# Swapping side chains on a nanobody against Peptidase M15

The target is bacterial Peptidase M15: MTTEQWMTIKHFTYREFVSPDTGEENMDYRMVHFLDIMRQILGFPIVITSGYRTPEYNAKIGGVADSAHLRGLAVDIKCVSSFTRWKIVNFVMNWYNGVEVRRAGIGDTFLHIDIDSSLPNPVMWTY

The starting nanobody, numbered sequentially rather than by an antibody scheme: QVQLQESGGGLVQPGGSLRLSCAASGTDKEIYNMGWYRQAPGKERELVASIINPDNTDYAESVEGRFTISRDNVKNTLYLQMNSLKPEDTAMYYCRDSVRRSWGQGTQVTVSS

Co-folded model of the target and the binder:
């Protein structure tokens, strides 16, 4: 994303979405804008645990070769409580603002969401 | 795929300390989004601590302030430092790789006088 695009984002900074190995950020604006709206409406912090990944970092942590994180179209969100999980999943599955989240993975301690139309969709899975 | 091997359990007196280790093998990939769980006899398995990256840890209320989760990416090893141990901490402790859905075999921690 550009500096101008980041200036429109109210609840997040680029540092939350960098690949940890290089500090590079290559998020798609639609994904970040969706998160910004979600944060505003839900009224509680959304902790990003993974955003953009370099090909090297993705391979290093065992990510799939065609991961949506490589294109900046995906985030992993910290999600431990059942209440928080329900609130986020309910929002993600029902909210439409010109961006539709069609892919989600549900883990014990995190959620994966993405807007990558090049991957099989709609789909939801568990870790 | 990834194989997880726990170690460091044992018998310890109340107030004592143990450090559990979980070595990941069977792949060259770094561990990511890892957790420690425990199961006492007759109880359900519960999350004790989780780590997604160095800055994102979470703890069960019953262990917060006493236990510390960490990892060494060079050794591909997950740790649980357990201080001020109590009899209620007695359980089988399991390492989990949440992304690869793998469990270790467990290591027994017994806290008794």
């Amino acid at each position: 994303m550009t500096t101008e695009q980041w200036m429109t984002i109210k609840h997040f900074t680029y540092r939350e979405f960098v690949s940890p190995d290089t500090g590079e950020e290559n998020m798609d604006y639609r994904m970040v804008h969706f998160l910004d709206i979600m944060r505003q409406i839900l009224g509680f912090p959304i902790v990003i645990t993974s955003g953009y990944r370099t090909p090297e970092y993705n391979a290093k942590i065992g990510g799939v070769a065609d991961s949506a994180h490589l294109r900046g179209l995906a985030v992993d969100i910290k999600c431990v409580s059942s209440f928080t999980r329900w609130k986020i999943v309910n929002f993600v599955m029902n909210w439409y603002n010109g961006v539709e989240v069609r892919r989600a993975g549900i883990g014990d301690t995190f959620l994966h969401i993405d807007i990558d139309s090049s991957l099989p969709n709609p789909v939801m899975w568990t870790y | 795929q990834v194989q997880l091997q726990e170690s460091g359990g044992g018998l310890v007196q109340p107030g004592g300390s143990l450090r559990l280790s979980c070595a990941a093998s069977g792949t060259d990939k770094e561990i990511y989004n890892m957790g420690w769980y425990r199961q006492a006899p007759g109880k359900e398995r519960e999350l004790v601590a989780s780590i997604i990256n160095p800055d994102n840890t979470d703890y069960a209320e019953s262990v917060e302030g006493r236990f510390t989760i960490s990892r060494d990416n060079v050794k591909n090893t997950l740790y649980l430092q357990m201080n001020s141990l109590k009899p209620e901490d007695t359980a089988m402790y399991y390492c989990r790789d949440s992304v690869r859905r793998s469990w270790g075999q467990g290591t027994q921690v017994t806290v008794s006088s």

All structures and binding changes here are computed predictions, and none has been measured.

## Round 1: N33I + R100F

N33I + R100F is expected to reduce affinity. In the starting design, our first incumbent, Asn33 in CDR1 hydrogen-bonds to the target's Thr109 and rests against Phe110, while Arg100 in CDR3 bonds to the target's Ile61 backbone. Neither new side chain can form hydrogen bonds, but the variant has no reliable pose to show what matters.

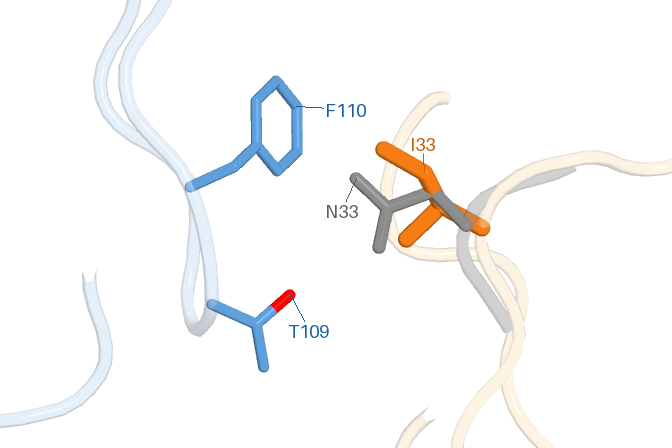
N33I overlaid on the earlier pose near Thr109 and Phe110, with the old side chain gray, the new one orange and target residues blue. The close-ups each come from a single predicted structure, whose polar contacts are dashed; only those that persist from model to model count as bonds in the text.

## Round 2: Y32W + R96E

Predicted binding is weaker with Y32W + R96E, and its placement is uncertain. The incumbent's Tyr32 leans on the target's Ile61, and its Arg96 forms a salt bridge with the target's Asp108. Glutamate would face a like charge there, a plausible cost, though the larger tryptophan may contribute.

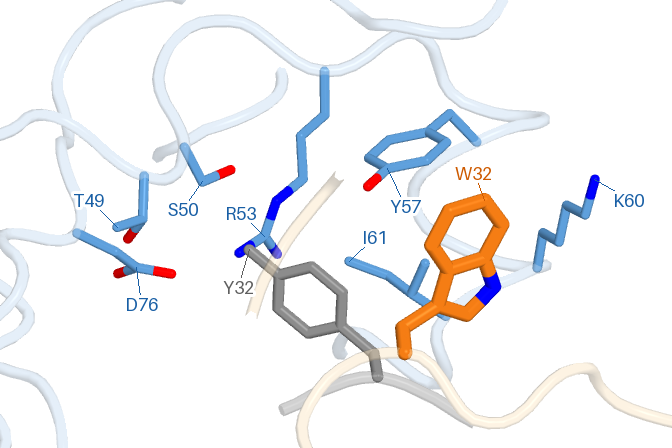
Y32W with target residues including Ser50, Arg53 and Ile61.

## Round 3: Y32N + D58Q

Y32N + D58Q lowers predicted affinity. The nanobody gives up the ring touching the target's Ile61 and, in CDR2, the negative charge beside the target's Lys78. Either loss could matter, and no trustworthy pose emerges.

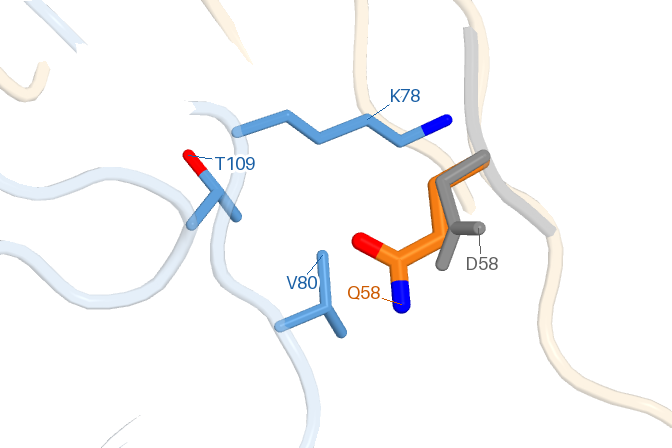
D58Q overlaid on the earlier pose, near target Lys78, Val80 and Thr109.

## Round 4: N56L + R96N

With N56L + R96N, predicted binding weakens. Leucine replaces the CDR2 asparagine lying against the target's Thr49, and a short, neutral residue at 96 cannot keep the salt bridge to the target's Asp108. That bridge is a suspect, although the binding geometry is unresolved.

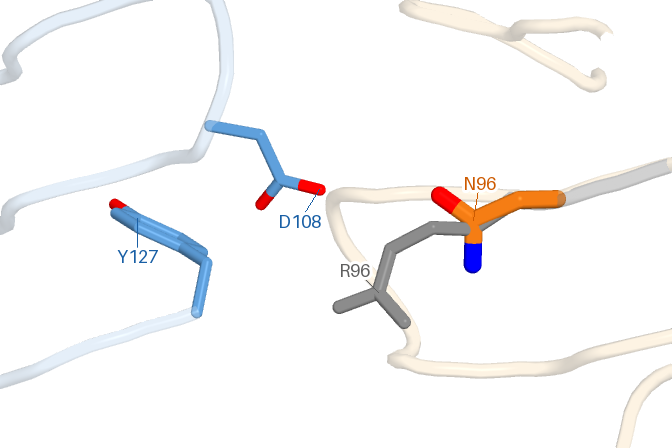
R96N overlaid on the earlier pose, beside target Asp108 and Tyr127.

## Round 5: Y32E + N56F + R96K

Predicted affinity is lower for Y32E + N56F + R96K, again without a dependable pose. Lysine keeps the charge facing the target's Asp108 but lacks arginine's forked hydrogen-bonding tip. The nanobody also loses its ring at the target's Ile61 and gains one near Thr49, so blame cannot be assigned.

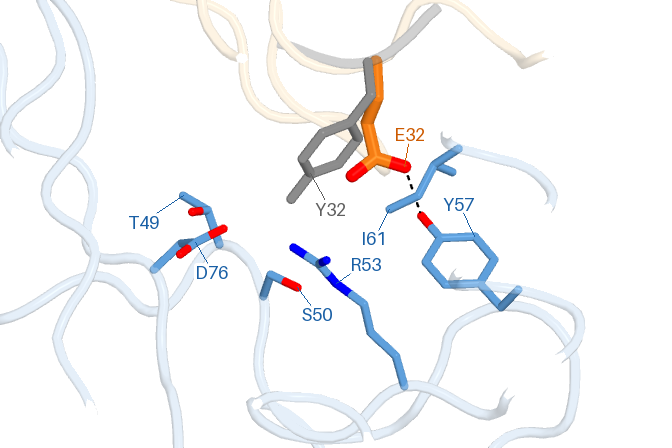
Y32E with target residues including Ser50, Arg53 and Ile61.

## Round 6: D58Y + S98M

D58Y + S98M is expected to reduce affinity. The incumbent's Asp58 sits against the target's Lys78, while its Ser98 grazes Asp108, Phe110 and Tyr127. Larger side chains may crowd these spots, but the model cannot place the variant with confidence.

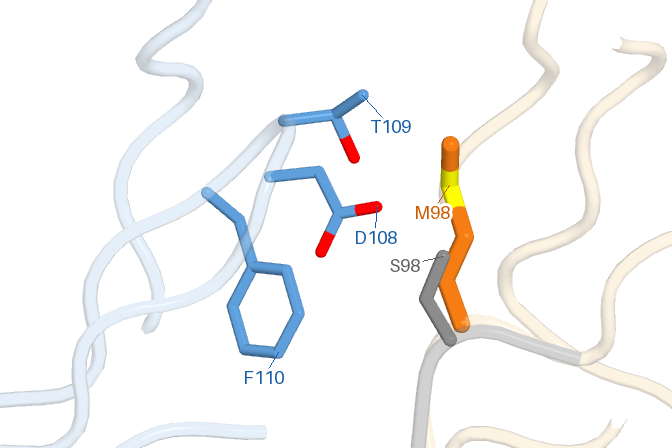
S98M overlaid on the earlier pose, near target Asp108, Thr109 and Phe110.

## Round 7: N53S + T57I + R100M

N53S + T57I + R100M gives weaker predicted binding. All three original residues hydrogen-bond to the target: Asn53 to the Thr49 backbone, Thr57 through its own backbone to Lys78, and Arg100 to the Ile61 backbone. With no convincing new pose, it is unclear which bonds survive.

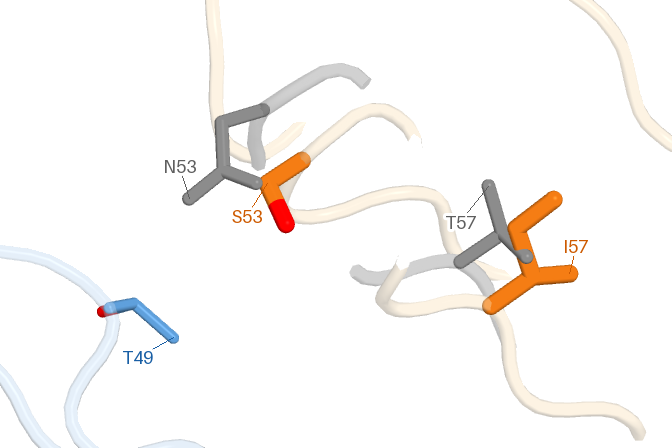
N53S and T57I, with target Thr49.

## Round 8: E30D + N33L

Predicted affinity falls with E30D + N33L. The nanobody's Glu30 holds the target's Lys60 through packing, a backbone hydrogen bond and a salt bridge. Aspartate may be too short, or leucine may fit poorly by the target's Phe110; the pose is too uncertain to say.

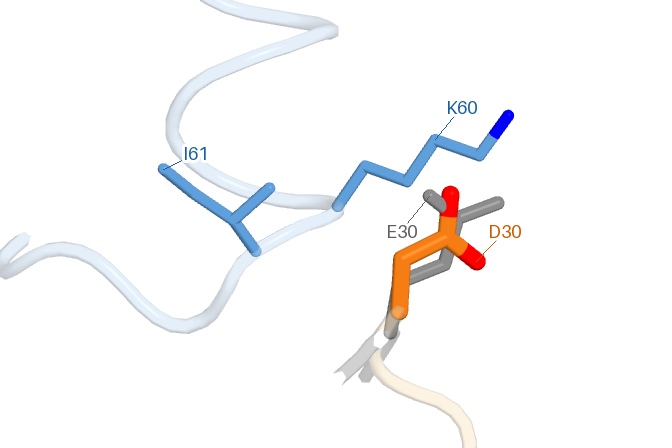
E30D beside target Lys60 and Ile61.

## Round 9: P54G + V99Y

P54G + V99Y is expected to enhance affinity and becomes the incumbent. Val99 in CDR3 only brushed the target's Phe110 and Tyr127, whereas tyrosine lies against Gly62, Gly63 and Tyr127. Glycines leave backbone exposed, which may suit a flat ring. Position 54 has no steady contact either way, though losing proline could loosen CDR2.

Elsewhere, the nanobody's Tyr32 gains hydrogen bonds to the target's Ser50 and Arg53, and its Ile52 reaches Lys78. Its Asn33 loses the bond to Thr109.

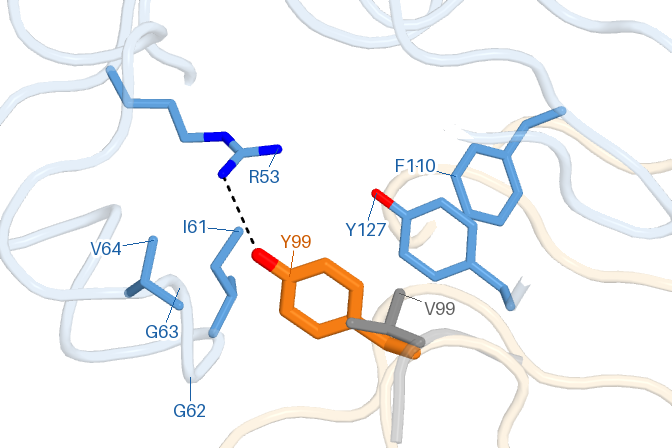
V99Y with target residues including Gly62, Gly63 and Tyr127.

## Round 10: T57V + Y99H

Predicted binding is weaker with T57V + Y99H. Valine keeps the backbone bond to the target's Lys78, although the nanobody's Ile52 and Asn56 lose their contacts with that lysine. Histidine still meets the target's Tyr127 but no longer covers Gly62 and Gly63, suggesting its ring is too small.

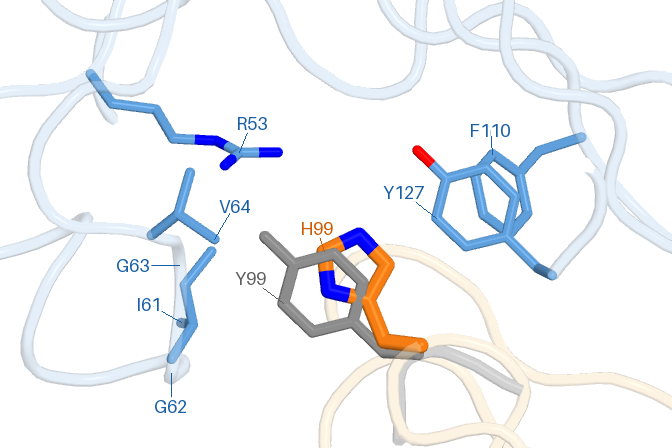
Y99H with target residues including Gly62, Gly63 and Tyr127.

## Round 11: N56F + T57I

Predicted affinity is much higher with N56F + T57I, the new incumbent. Asn56 touched the target's Thr49 and bonded to Lys78; phenylalanine instead covers Val47 and Thr49, whose methyl groups plausibly suit a nonpolar ring. Ile57 loses the backbone bond and only skims Lys78.

The nanobody's Asn33 regains its bond to the target's Thr109, Ile52 stops packing against Thr49, and Asn53 trades bonds to the Thr49 backbone and Tyr57 for bonds to the Thr49 side chain and Asp76. Both swaps appeared earlier in losing combinations, so context matters.

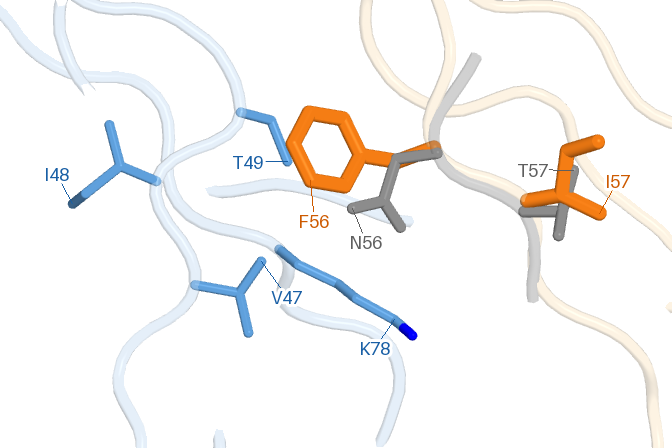
N56F and T57I near target Val47, Thr49 and Lys78.

## Round 12: F56L + I57L + Y99K

F56L + I57L + Y99K is expected to reduce affinity sharply. It removes the rings covering the target's Val47 and Thr49 on one side and Gly63 and Tyr127 on the other. That seems costlier than reshaping the lightly engaged Ile57, but no reliable pose confirms it.

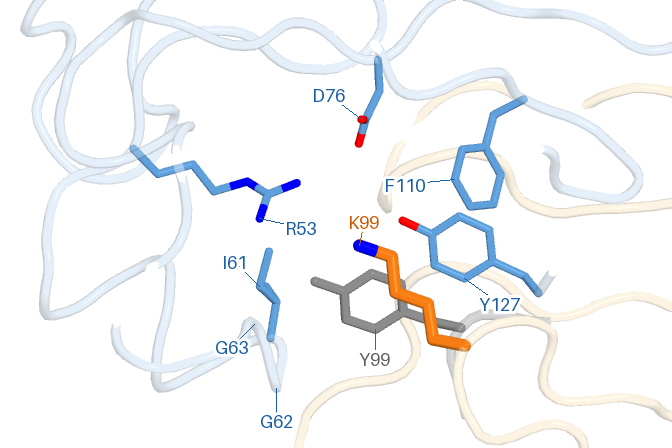
Y99K with target residues including Gly63, Phe110 and Tyr127.

## Round 13: N33A + D55R

N33A + D55R leaves predicted affinity about the same, and the incumbent stays. Alanine still touches the target's Phe110 without bonding to Thr109, suggesting that bond is dispensable. Position 55 in CDR2 has no steady partner before or after, and nearby contacts reshuffle with no net benefit.

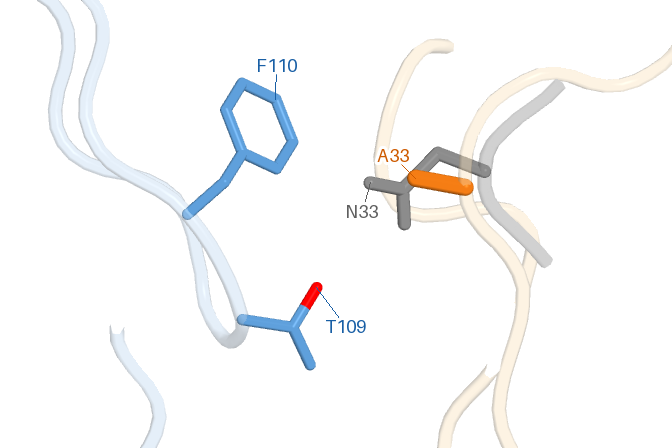
N33A beside target Thr109 and Phe110.

## Round 14: I52K + F56Y

Predicted binding is far weaker for I52K + F56Y, which finds no convincing pose. The nanobody's Ile52 nestles against the target's Lys78 and Thr109, so lysine could bring like charges together. Tyrosine also adds a hydroxyl near the target's Val47, where it might lack a partner.

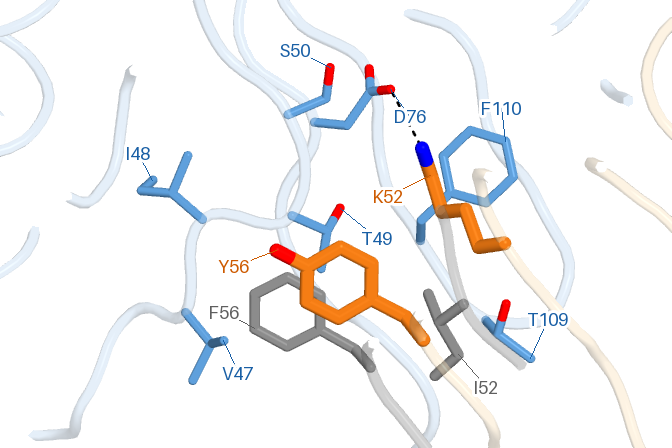
I52K and F56Y with target residues including Val47, Thr49 and Thr109.

## Round 15: N33F + S50L + N53Q

N33F + S50L + N53Q lowers predicted affinity substantially. The nanobody's Asn33 and Ser50 both lie by the target's Thr109, and its Asn53 bonds to Thr49 and Asp76. All three grow, so crowding is a reasonable guess, though the variant's placement is unresolved.

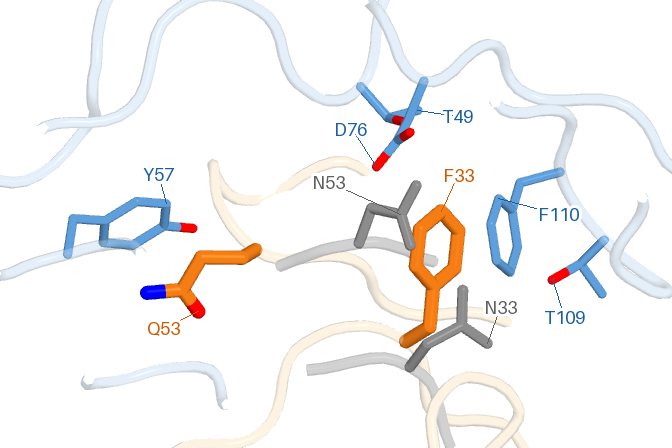
N33F and N53Q with target residues including Thr49, Asp76 and Phe110.

## Round 16: E30I + N53R

Predicted affinity is much lower with E30I + N53R. Ile30 keeps the packing and backbone bond with the target's Lys60 but loses the salt bridge. The nanobody's new Arg53 reaches the target's Pro20 and Thr49 backbone, giving up Asp76 and Phe110, while Ile52 shifts from Lys78 and Thr109 to Thr49. Lost charge pairing and added bulk could both contribute.

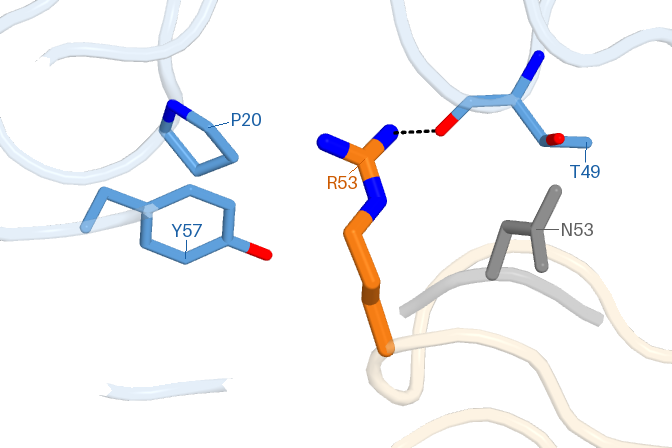
N53R near target Pro20, Thr49 and Tyr57, with the old binder overlaid on the new pose.

## Round 17: I57N + S98R + R100A

I57N + S98R + R100A is expected to reduce affinity greatly. The original residues touch the target only lightly: Ile57 at Lys78, Ser98 at Asp108 and Tyr127, and Arg100 at Ile61 and Gly62. Those contacts do not explain the drop, and no dependable pose is available.

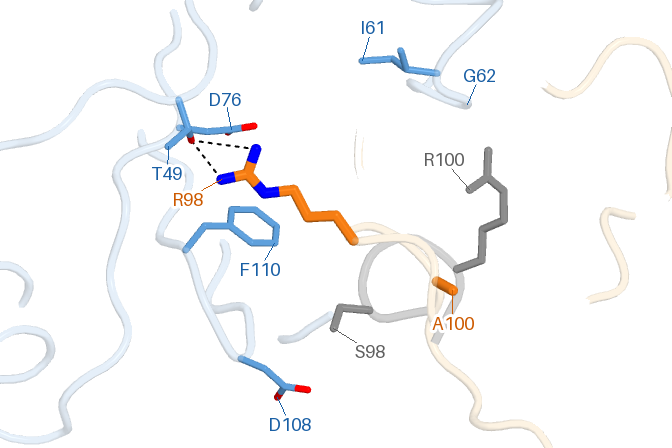
S98R and R100A with target residues including Ile61, Gly62 and Asp108.

## Round 18: N53G + D55R + R101G

Predicted binding is stronger with N53G + D55R + R101G, which takes over as incumbent. Gly53 gives up bonds to the target's Thr49 and Asp76, and Gly101 in CDR3 gives up a bond to the Thr126 backbone and most contact with Tyr127. Arg55 just brushes the target's Pro20.

The nanobody's Ile52 regains packing on Thr49, while its Asn33 loses the Thr109 bond. These contacts hardly explain the gain; perhaps glycine lets the loops settle better.

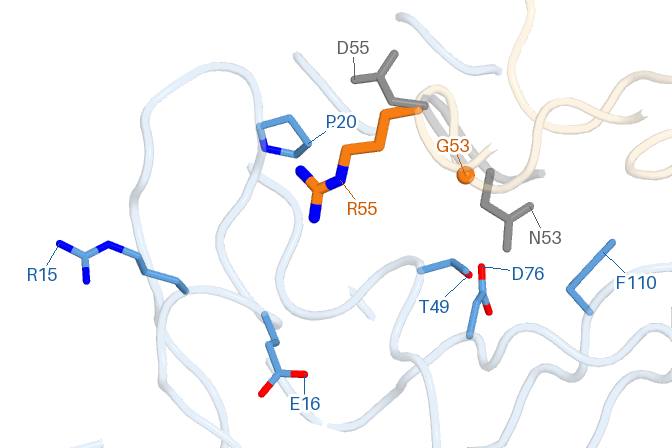
N53G and D55R with target residues including Pro20, Thr49 and Asp76.

## Round 19: S50R + S98N + G101K

S50R + S98N + G101K makes predicted binding far weaker. Three small nanobody residues that skim the target around Thr109 and Tyr127 all become larger. There may be too little room, though no credible pose shows a clash.

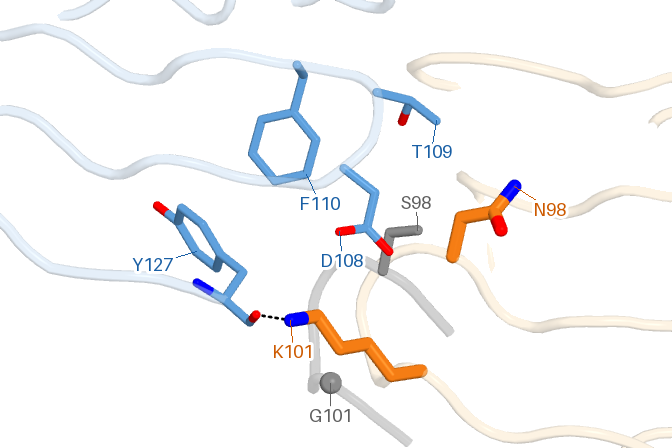
S98N and G101K near target Asp108, Thr109, Phe110 and Tyr127.

## What the predictions favor

The best design is the round 18 incumbent: QVQLQESGGGLVQPGGSLRLSCAASGTDKEIYNMGWYRQAPGKERELVASIIGGRFIDYAESVEGRFTISRDNVKNTLYLQMNSLKPEDTAMYYCRDSYRGSWGQGTQVTVSS

It carries N53G + P54G + D55R + N56F + T57I + V99Y + R101G, with a confidently modelled interface and much higher predicted affinity than the start.

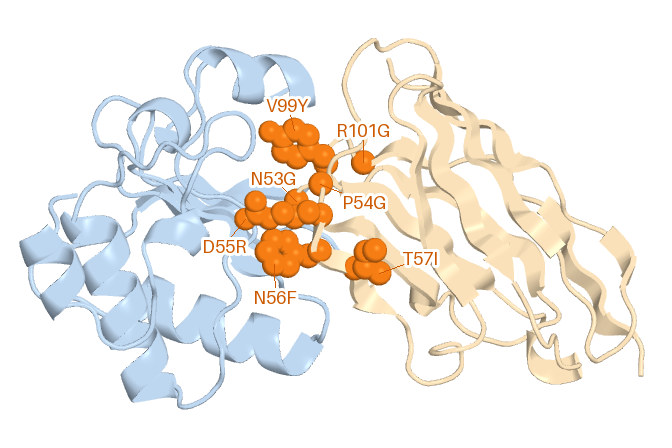
The final complex, with the target pale blue, the binder pale orange and side chains that differ from the start as orange spheres.

Because swaps always came in groups, each preference is an inference. The predictions favor rings on the nanobody: Phe56 over the target's Val47 and Thr49, Tyr99 against Gly63 and Tyr127, and Tyr32 on Ile61, bonding to Ser50 and Arg53. They also favor nonpolar Ile52 among the target's Thr49, Lys78 and Thr109.

Complementary charges pair the nanobody's Glu30 with the target's Lys60, Asp58 with Lys78, and Arg96 with Asp108. Every variant altering one had lower predicted affinity. Support comes from positions never varied: the nanobody's Lys29 bonds to the target's Ala59 backbone, and framework Tyr37 and Leu47 meet Asp108 and Val80, respectively.

On the nanobody, the predictions argue against added bulk at 33, 50, 53 and 98, a positive charge at 52, and replacing Arg100. They favor keeping the rings and salt bridges over preserving every hydrogen bond, since each improvement gave up at least one.